Side-chain swaps in an antibody Fv against a PadR domain

The binder covered a mostly helical surface, rich in arginine and lysine, and nearby strands and loops of a PadR N-terminal domain-containing transcription regulator from Actinomycetota. Every structure and binding effect described here was computed, not measured.

Target sequence: MTSRPSEATEWLDELVIGWVEVHKKSMTTVVLLRIVAEHGPVPAATIGTHYTRRTGWTLNERGLYRTLKRLTGSGLLHLEQVRVARTGLPRHDYRLTDLGERYLERLEGVLDSVG

Starting Fv: VH: EVQLVESGGGLVQPGGSLRLSCAASGFTFSKSLMNWVRQAPGKGLEWVGEIYDETKNYTTHYAESVKGRFTISRDDSKNSLYLQMNSLKTEDTAVYYCARLGNYSLLPGSEEYDTSPWGQGTTVTVSS VL: DIVMTQTPLSLSVTPGQPASISCKSSQSLVDSEGDNQLNWVLQKPGQSPQRLIYEASNRDSGVPDRFSGSGSGTDFTLKISRVEAEDVGVYYCMQDYDPFTFGQGTKLEIK

A model of the two together, with the target as the first chain:
Amino acid sequence: MTSRPSEATEWLDELVIGWVEVHKKSMTTVVLLRIVAEHGPVPAATIGTHYTRRTGWTLNERGLYRTLKRLTGSGLLHLEQVRVARTGLPRHDYRLTDLGERYLERLEGVLDSVG
Amino acid sequence: EVQLVESGGGLVQPGGSLRLSCAASGFTFSKSLMNWVRQAPGKGLEWVGEIYDETKNYTTHYAESVKGRFTISRDDSKNSLYLQMNSLKTEDTAVYYCARLGNYSLLPGSEEYDTSPWGQGTTVTVSS
Amino acid sequence: DIVMTQTPLSLSVTPGQPASISCKSSQSLVDSEGDNQLNWVLQKPGQSPQRLIYEASNRDSGVPDRFSGSGSGTDFTLKISRVEAEDVGVYYCMQDYDPFTFGQGTKLEIK
């Protein structure tokens, strides 16, 4: 058997990997906003855990922080400090703003229309 | 005005210790990931280490070249960053800068996203 | 550690002429948002370093538009469209993916 079937399999894998990367880039914000909508108020570590559970993808921790900070700076998320009653230690929780809820709704509408 | 001012540099013998300080003003220091960067005479920039804010429980990371010998700490009530240097070697001779290189604080109001302040540096010379 | 490799290490340019500096990383600097975690830093003679470019292509405030950054993944370029005398110094690329690493530096001189 020639190397052609093996090369075709490798090429297919490359094509799929490329498509998956584009898909990840386009969907990451949507998935993060969905998680905060469902589980907020919620800290960053929990958001990261839900992201991996939902997608099977891992996030670079600094990437997650950069994204959450940008979404907060764009007015889509609100970050607040709360005190954990049992320990008194600070916890920083995210929730959607009104703008964030509207943004997510618009994005979901776009995603539905592709179907 | 954003300022970072290092102090505590000097001449020290190999095997000695030295503690550097960095005084911060003009921004919310407690909401910043802070760094030490050094530059040996005539050489390029070398990252030394970082310390996170309270959202990561002040976690530190170090370049392999200094791990185990250098310790970064901070006192947010004094807007101060510290570098404790032990077991100093001649190759530690450098100008030491404190800097914010990128900010990954999750605290509200950590709005320093488009600025990267550096101090003027303090000189450490390790020589017999 | 992510290794950053710059070329050239030294560059001599006639005023008014363009300059180009390459930076290659040992692994992709693209984060999960698709942003490239690559910065350009200038150290002018006798001065502290200053950041010029963040996320590969965004100029910091006050940086002249003759400076531009481009590239993605592992290959990045800093261009100066028309070099001026005040541009002399050492240019570093710095990755900000995890943790921080600098390239070796490129010394820009006027000839």

Binder residues are marked HC (heavy chain) or LC (light chain), and unmarked residues belong to the target. Numbering is sequential along each chain and follows no antibody scheme. Each step was made on the running best, initially the starting Fv, and compared with it. Swaps were carried forward only where stated.

1. HC Asn103 to Ser was paired with LC Glu33 to Ile. The asparagine had made a backbone hydrogen bond with Lys69, and the glutamate had hydrogen-bonded to Thr67. The result was a predicted loss. The variant could not be placed reliably, but isoleucine's inability to keep the Thr67 bond may have contributed.

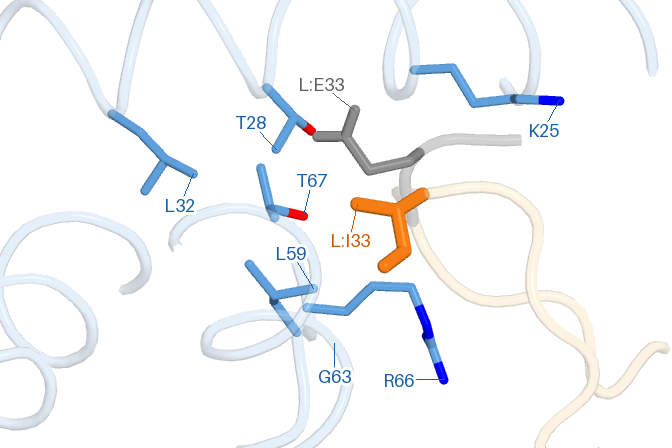
LC Glu33 to Ile, with the old side chain gray, the new one orange, and target residues including Thr28 and Thr67 blue. Throughout, dashed lines are the polar contacts of just the one model drawn; only those that persist from model to model count as bonds in the text.

2. HC Leu106 to Ile and LC Pro99 to Thr changed a residue resting against Tyr65 and one whose backbone bonded to Arg62. Computed binding probably went down. With no dependable model of the complex, the cause remained open.

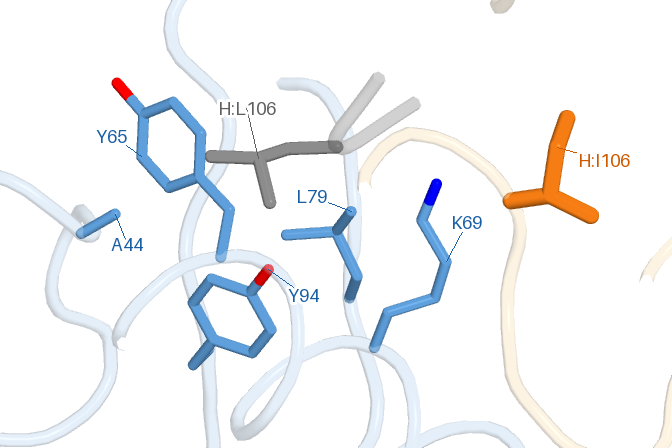
Overlay of HC Leu106 to Ile, with target Tyr65, Lys69 and Leu79.

3. HC Tyr52 to Glu replaced a hydrogen-bond partner of Arg62. The variant was predicted to bind worse. Its position on the target was uncertain, but the result suggested that a negative charge near the arginine could not substitute for tyrosine's reach and ring.

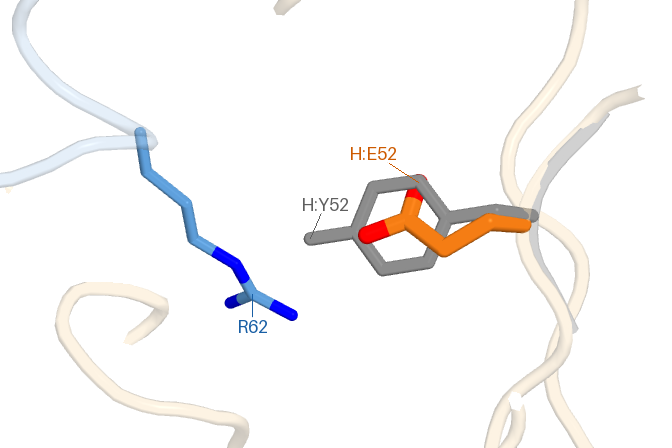
Overlay of HC Tyr52 to Glu, with target Arg62.

4. This step combined HC Leu106 to Met, LC Gly34 to Asp and LC Phe100 to Trp. The original residues had, respectively, packed against Tyr65, grazed Lys25 and lain against Arg62. Computed binding fell, and no clear binding geometry emerged. Crowding by larger side chains was possible, though no single swap could be blamed.

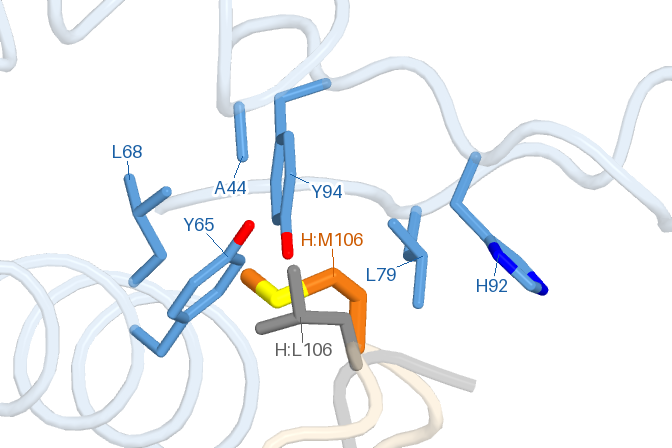
HC Leu106 to Met, with target Tyr65, Leu79 and Tyr94.

5. LC Gly34 to Trp altered a residue that only brushed Lys25. A predicted loss followed. The new contacts could not be established, but this loop position may need glycine's small size or backbone freedom.

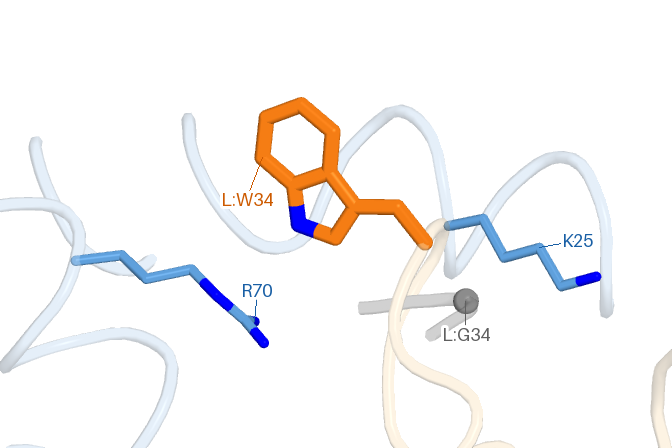
Overlay of LC Gly34 to Trp, with target Lys25 and Arg70.

6. HC Ser105 to Gly removed a side chain in marginal contact with Lys69. Computed binding went up, and the variant became the running best. The glycine still only grazed Lys69, but HC Tyr104 now packed against that lysine, HC Pro108 against Arg70 and HC Thr55 against Leu79, while LC Gln37 lost its hydrogen bond to Arg66. Glycine plausibly let the third heavy-chain loop settle more closely onto the helix.

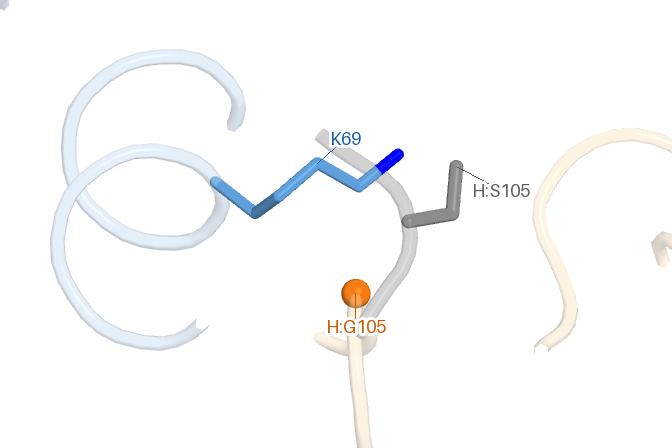
Overlay of HC Ser105 to Gly, with target Lys69.

7. HC Glu50 to Asp, HC Lys56 to Met and HC Asn57 to Leu came together. The old residues had, in order, formed a salt bridge with Arg62, leaned on Tyr65 and bonded to the Pro90 backbone. Predicted binding was about the same. The first two contacts survived, and the leucine lay against His92. Elsewhere, gains that included a bond from HC His61 to Glu61 may have offset a lost bond from HC Tyr113 to Arg70.

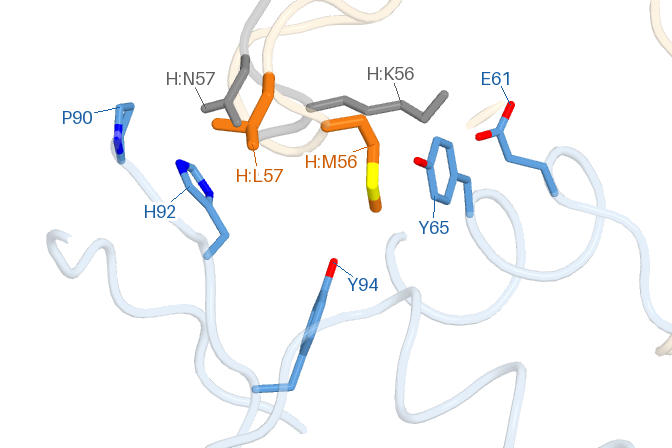
HC Lys56 to Met and HC Asn57 to Leu, with target Tyr65, Pro90 and His92.

8. HC Leu33 to Gly stripped a side chain that scarcely reached Arg62. The predicted loss was large, and the complex could not be modelled with confidence. So slight a contact did not explain the result; the leucine may instead have supported the neighbouring binding loops.

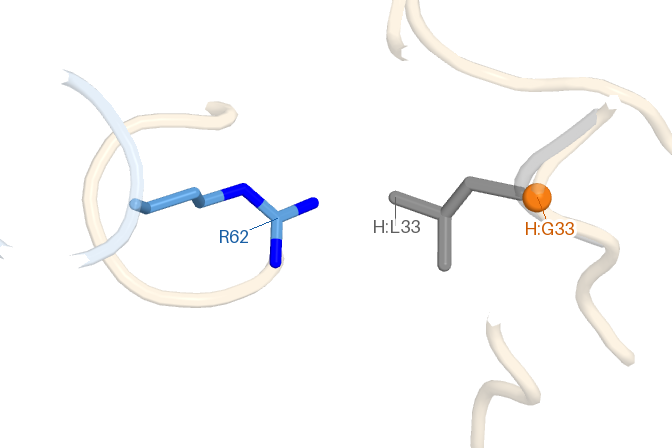
Overlay of HC Leu33 to Gly, with target Arg62.

9. HC Tyr52 to Thr, HC Pro108 to Tyr and LC Glu33 to Phe were made at once. The tyrosine had bonded to Arg62, the proline had rested on Arg70, and the glutamate had bonded to Thr67 and paired with Arg70. This variant was predicted to bind far worse and had no reliable placement. Disturbing partners of both arginines was a likely cause.

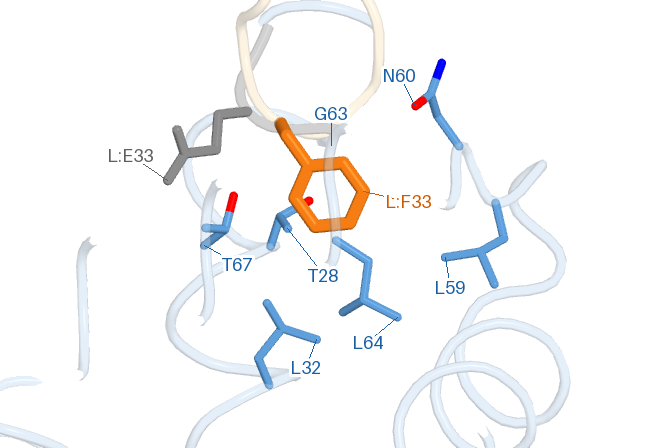
LC Glu33 to Phe, with target Thr28, Gly63 and Thr67.

10. HC Lys31 to Arg accompanied HC Glu54 to Leu and LC Glu33 to Ser. The lysine had skimmed Lys69, HC Glu54 had bonded to Gln81 and His92, and LC Glu33 had held Thr67 and Arg70. Computed binding barely moved. The leucine and serine kept only faint contacts, while the arginine made a backbone hydrogen bond with Lys69. Perhaps that bond compensated, or the glutamates had contributed little.

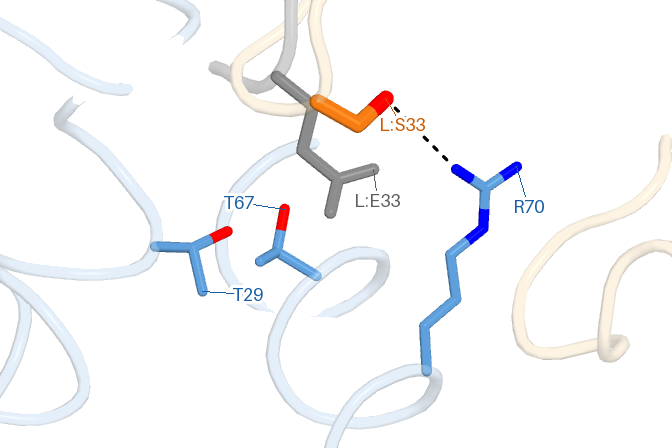
LC Glu33 to Ser, with target Thr29, Thr67 and Arg70.

11. LC Tyr97 to Ala removed a ring that lay against Asn60. Computed binding dropped sharply. No trustworthy structure resulted, but alanine was presumably too small to cover this loop of the target.

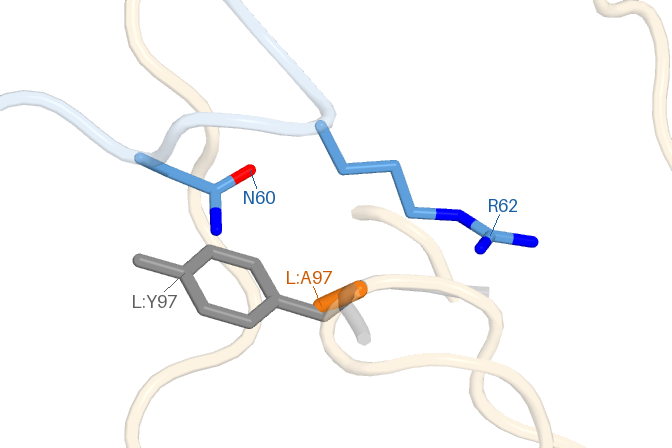
Overlay of LC Tyr97 to Ala, with target Asn60 and Arg62.

12. LC Pro99 to Leu changed a residue that, in the running best, only lightly touched Arg62. Predicted binding held roughly level. Leucine made equally little contact, suggesting that the target made few demands on this side chain.

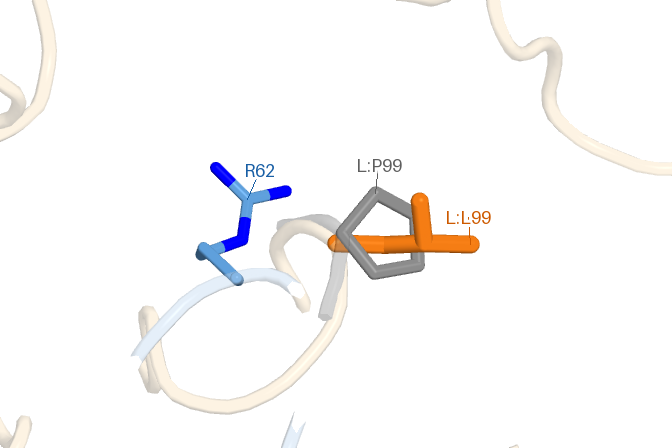
LC Pro99 to Leu, with target Arg62.

13. The swaps were HC Thr55 to Val, HC Lys56 to Gln and LC Ser32 to Asn. The threonine had contacted Leu79 and His92, the lysine Tyr65, and the serine Thr28. Together they gave a predicted gain and were carried forward. Those contacts persisted, valine added packing against His92, and asparagine fitted against Thr28 and Gly63 while hydrogen-bonding to Thr67. HC Tyr52 also met Tyr65. A nonpolar group by the strands and a longer polar one by the helices may both have helped.

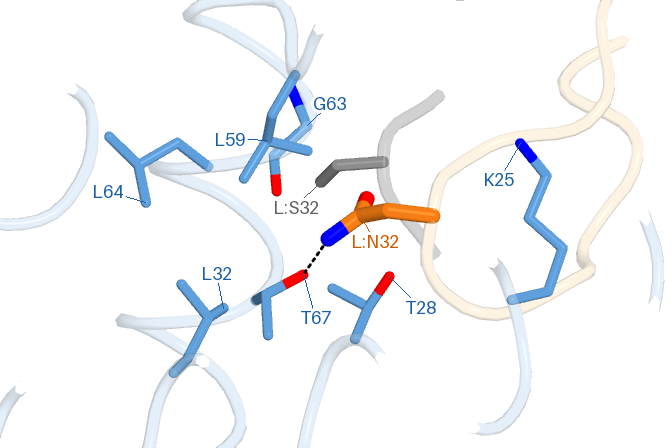
LC Ser32 to Asn, with target Thr28, Gly63 and Thr67.

14. HC Tyr52 to Leu and HC Asn57 to Gly replaced a ring packed against Tyr65 and a residue at the fringe of Pro90 and His92. The pair was predicted to bind worse. Neither new residue held a consistent target contact, and LC Tyr97 lost a backbone bond with Asn60. As in steps 3 and 9, removing the tyrosine was a plausible contributor.

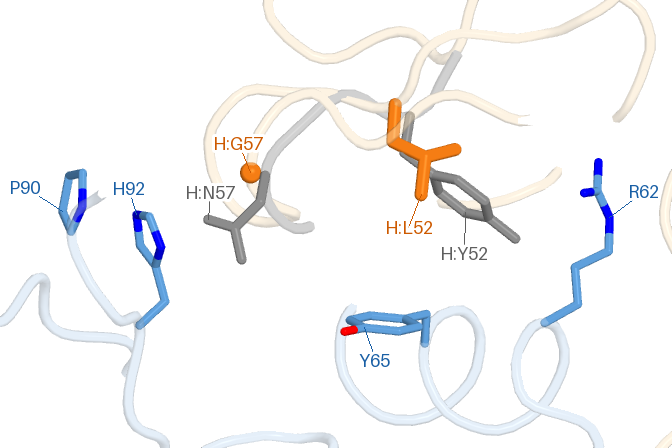
HC Tyr52 to Leu and HC Asn57 to Gly, with target Tyr65, Pro90 and His92.

15. HC Lys31 to Asp was joined by HC Gln56 to Lys. The old lysine had made a backbone bond with Lys69, and the glutamine had rested on Tyr65. Computed binding rose, giving a new running best. The aspartate hardly touched Lys69, while the restored HC Lys56 kept the Tyr65 contact and formed a salt bridge with Glu61. HC Tyr52 traded its Tyr65 packing for a bond to Arg62, and HC Glu54 bonded to Gln81. Better charge matching at either swapped site could explain the gain.

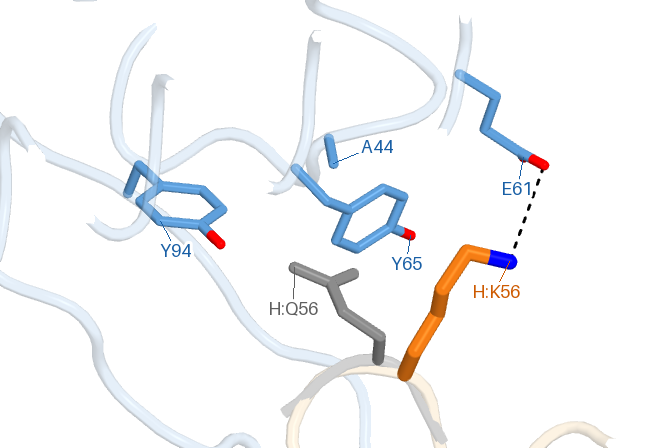
HC Gln56 to Lys, with target Glu61 and Tyr65.

16. LC Asp96 to Pro was combined with LC Pro99 to Leu. The aspartate had formed salt bridges with Arg62 and Arg66, and the proline a backbone bond with Arg62. The outcome was a predicted loss. Both new residues made backbone bonds with Arg62, but the two salt bridges were gone. Since the leucine alone had changed little in step 12, the missing charge was the likelier cause.

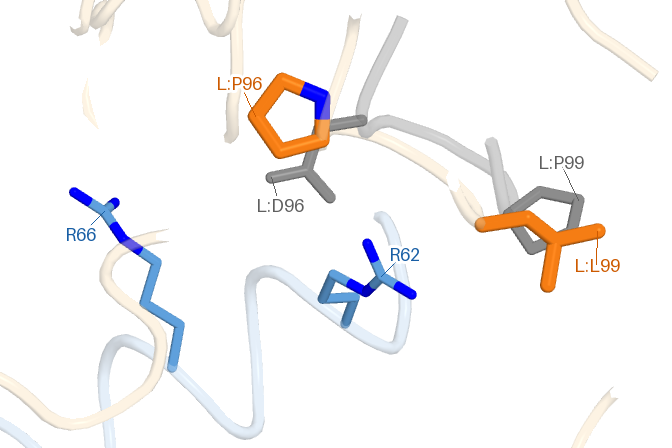
LC Asp96 to Pro and LC Pro99 to Leu, with target Arg62 and Arg66.

The best design overall came from step 15 and carried HC Lys31 to Asp, HC Thr55 to Val, HC Ser105 to Gly and LC Ser32 to Asn. It was predicted to bind far better than the start, and its interface was modelled with moderate confidence.

Final Fv: VH: EVQLVESGGGLVQPGGSLRLSCAASGFTFSDSLMNWVRQAPGKGLEWVGEIYDEVKNYTTHYAESVKGRFTISRDDSKNSLYLQMNSLKTEDTAVYYCARLGNYGLLPGSEEYDTSPWGQGTTVTVSS VL: DIVMTQTPLSLSVTPGQPASISCKSSQSLVDNEGDNQLNWVLQKPGQSPQRLIYEASNRDSGVPDRFSGSGSGTDFTLKISRVEAEDVGVYYCMQDYDPFTFGQGTKLEIK

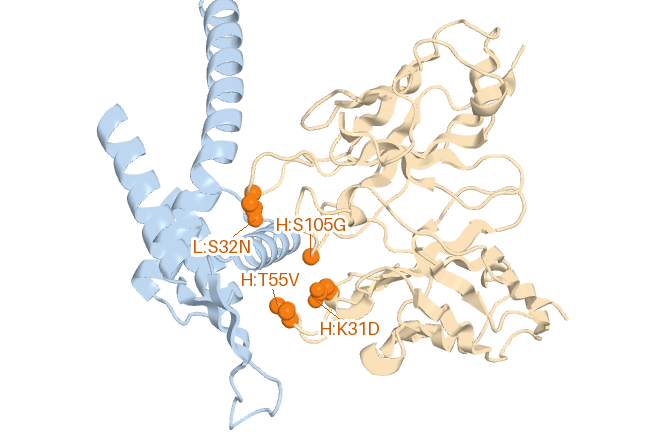
The whole final complex, with the target pale blue, the binder pale orange and side chains that differ from the start as orange spheres.

The predictions favored acidic side chains facing the target's basic helix: LC Asp96 between Arg62 and Arg66, HC Glu50 at Arg62, LC Asp31 at Arg66 and HC Asp53 at Lys69, although the last two were never varied. HC Lys56 supplied the opposite charge for Glu61. They also favored tyrosines at HC 52 and LC 97, facing Arg62 and Asn60, while the unvaried HC Tyr104 lay along Tyr65, Arg66 and Lys69. Glycine was preferred at HC 105. A small nonpolar residue at HC 55 and an amide at LC 32 were favored as part of a combined change.

The predictions argued against removing those two tyrosines or the charge of LC Asp96, stripping HC Leu33, or enlarging LC Gly34, even though the last two hardly touched the target. Hydrophobic residues at LC 33 appeared only in combinations with predicted losses, so a polar side chain looked safer there.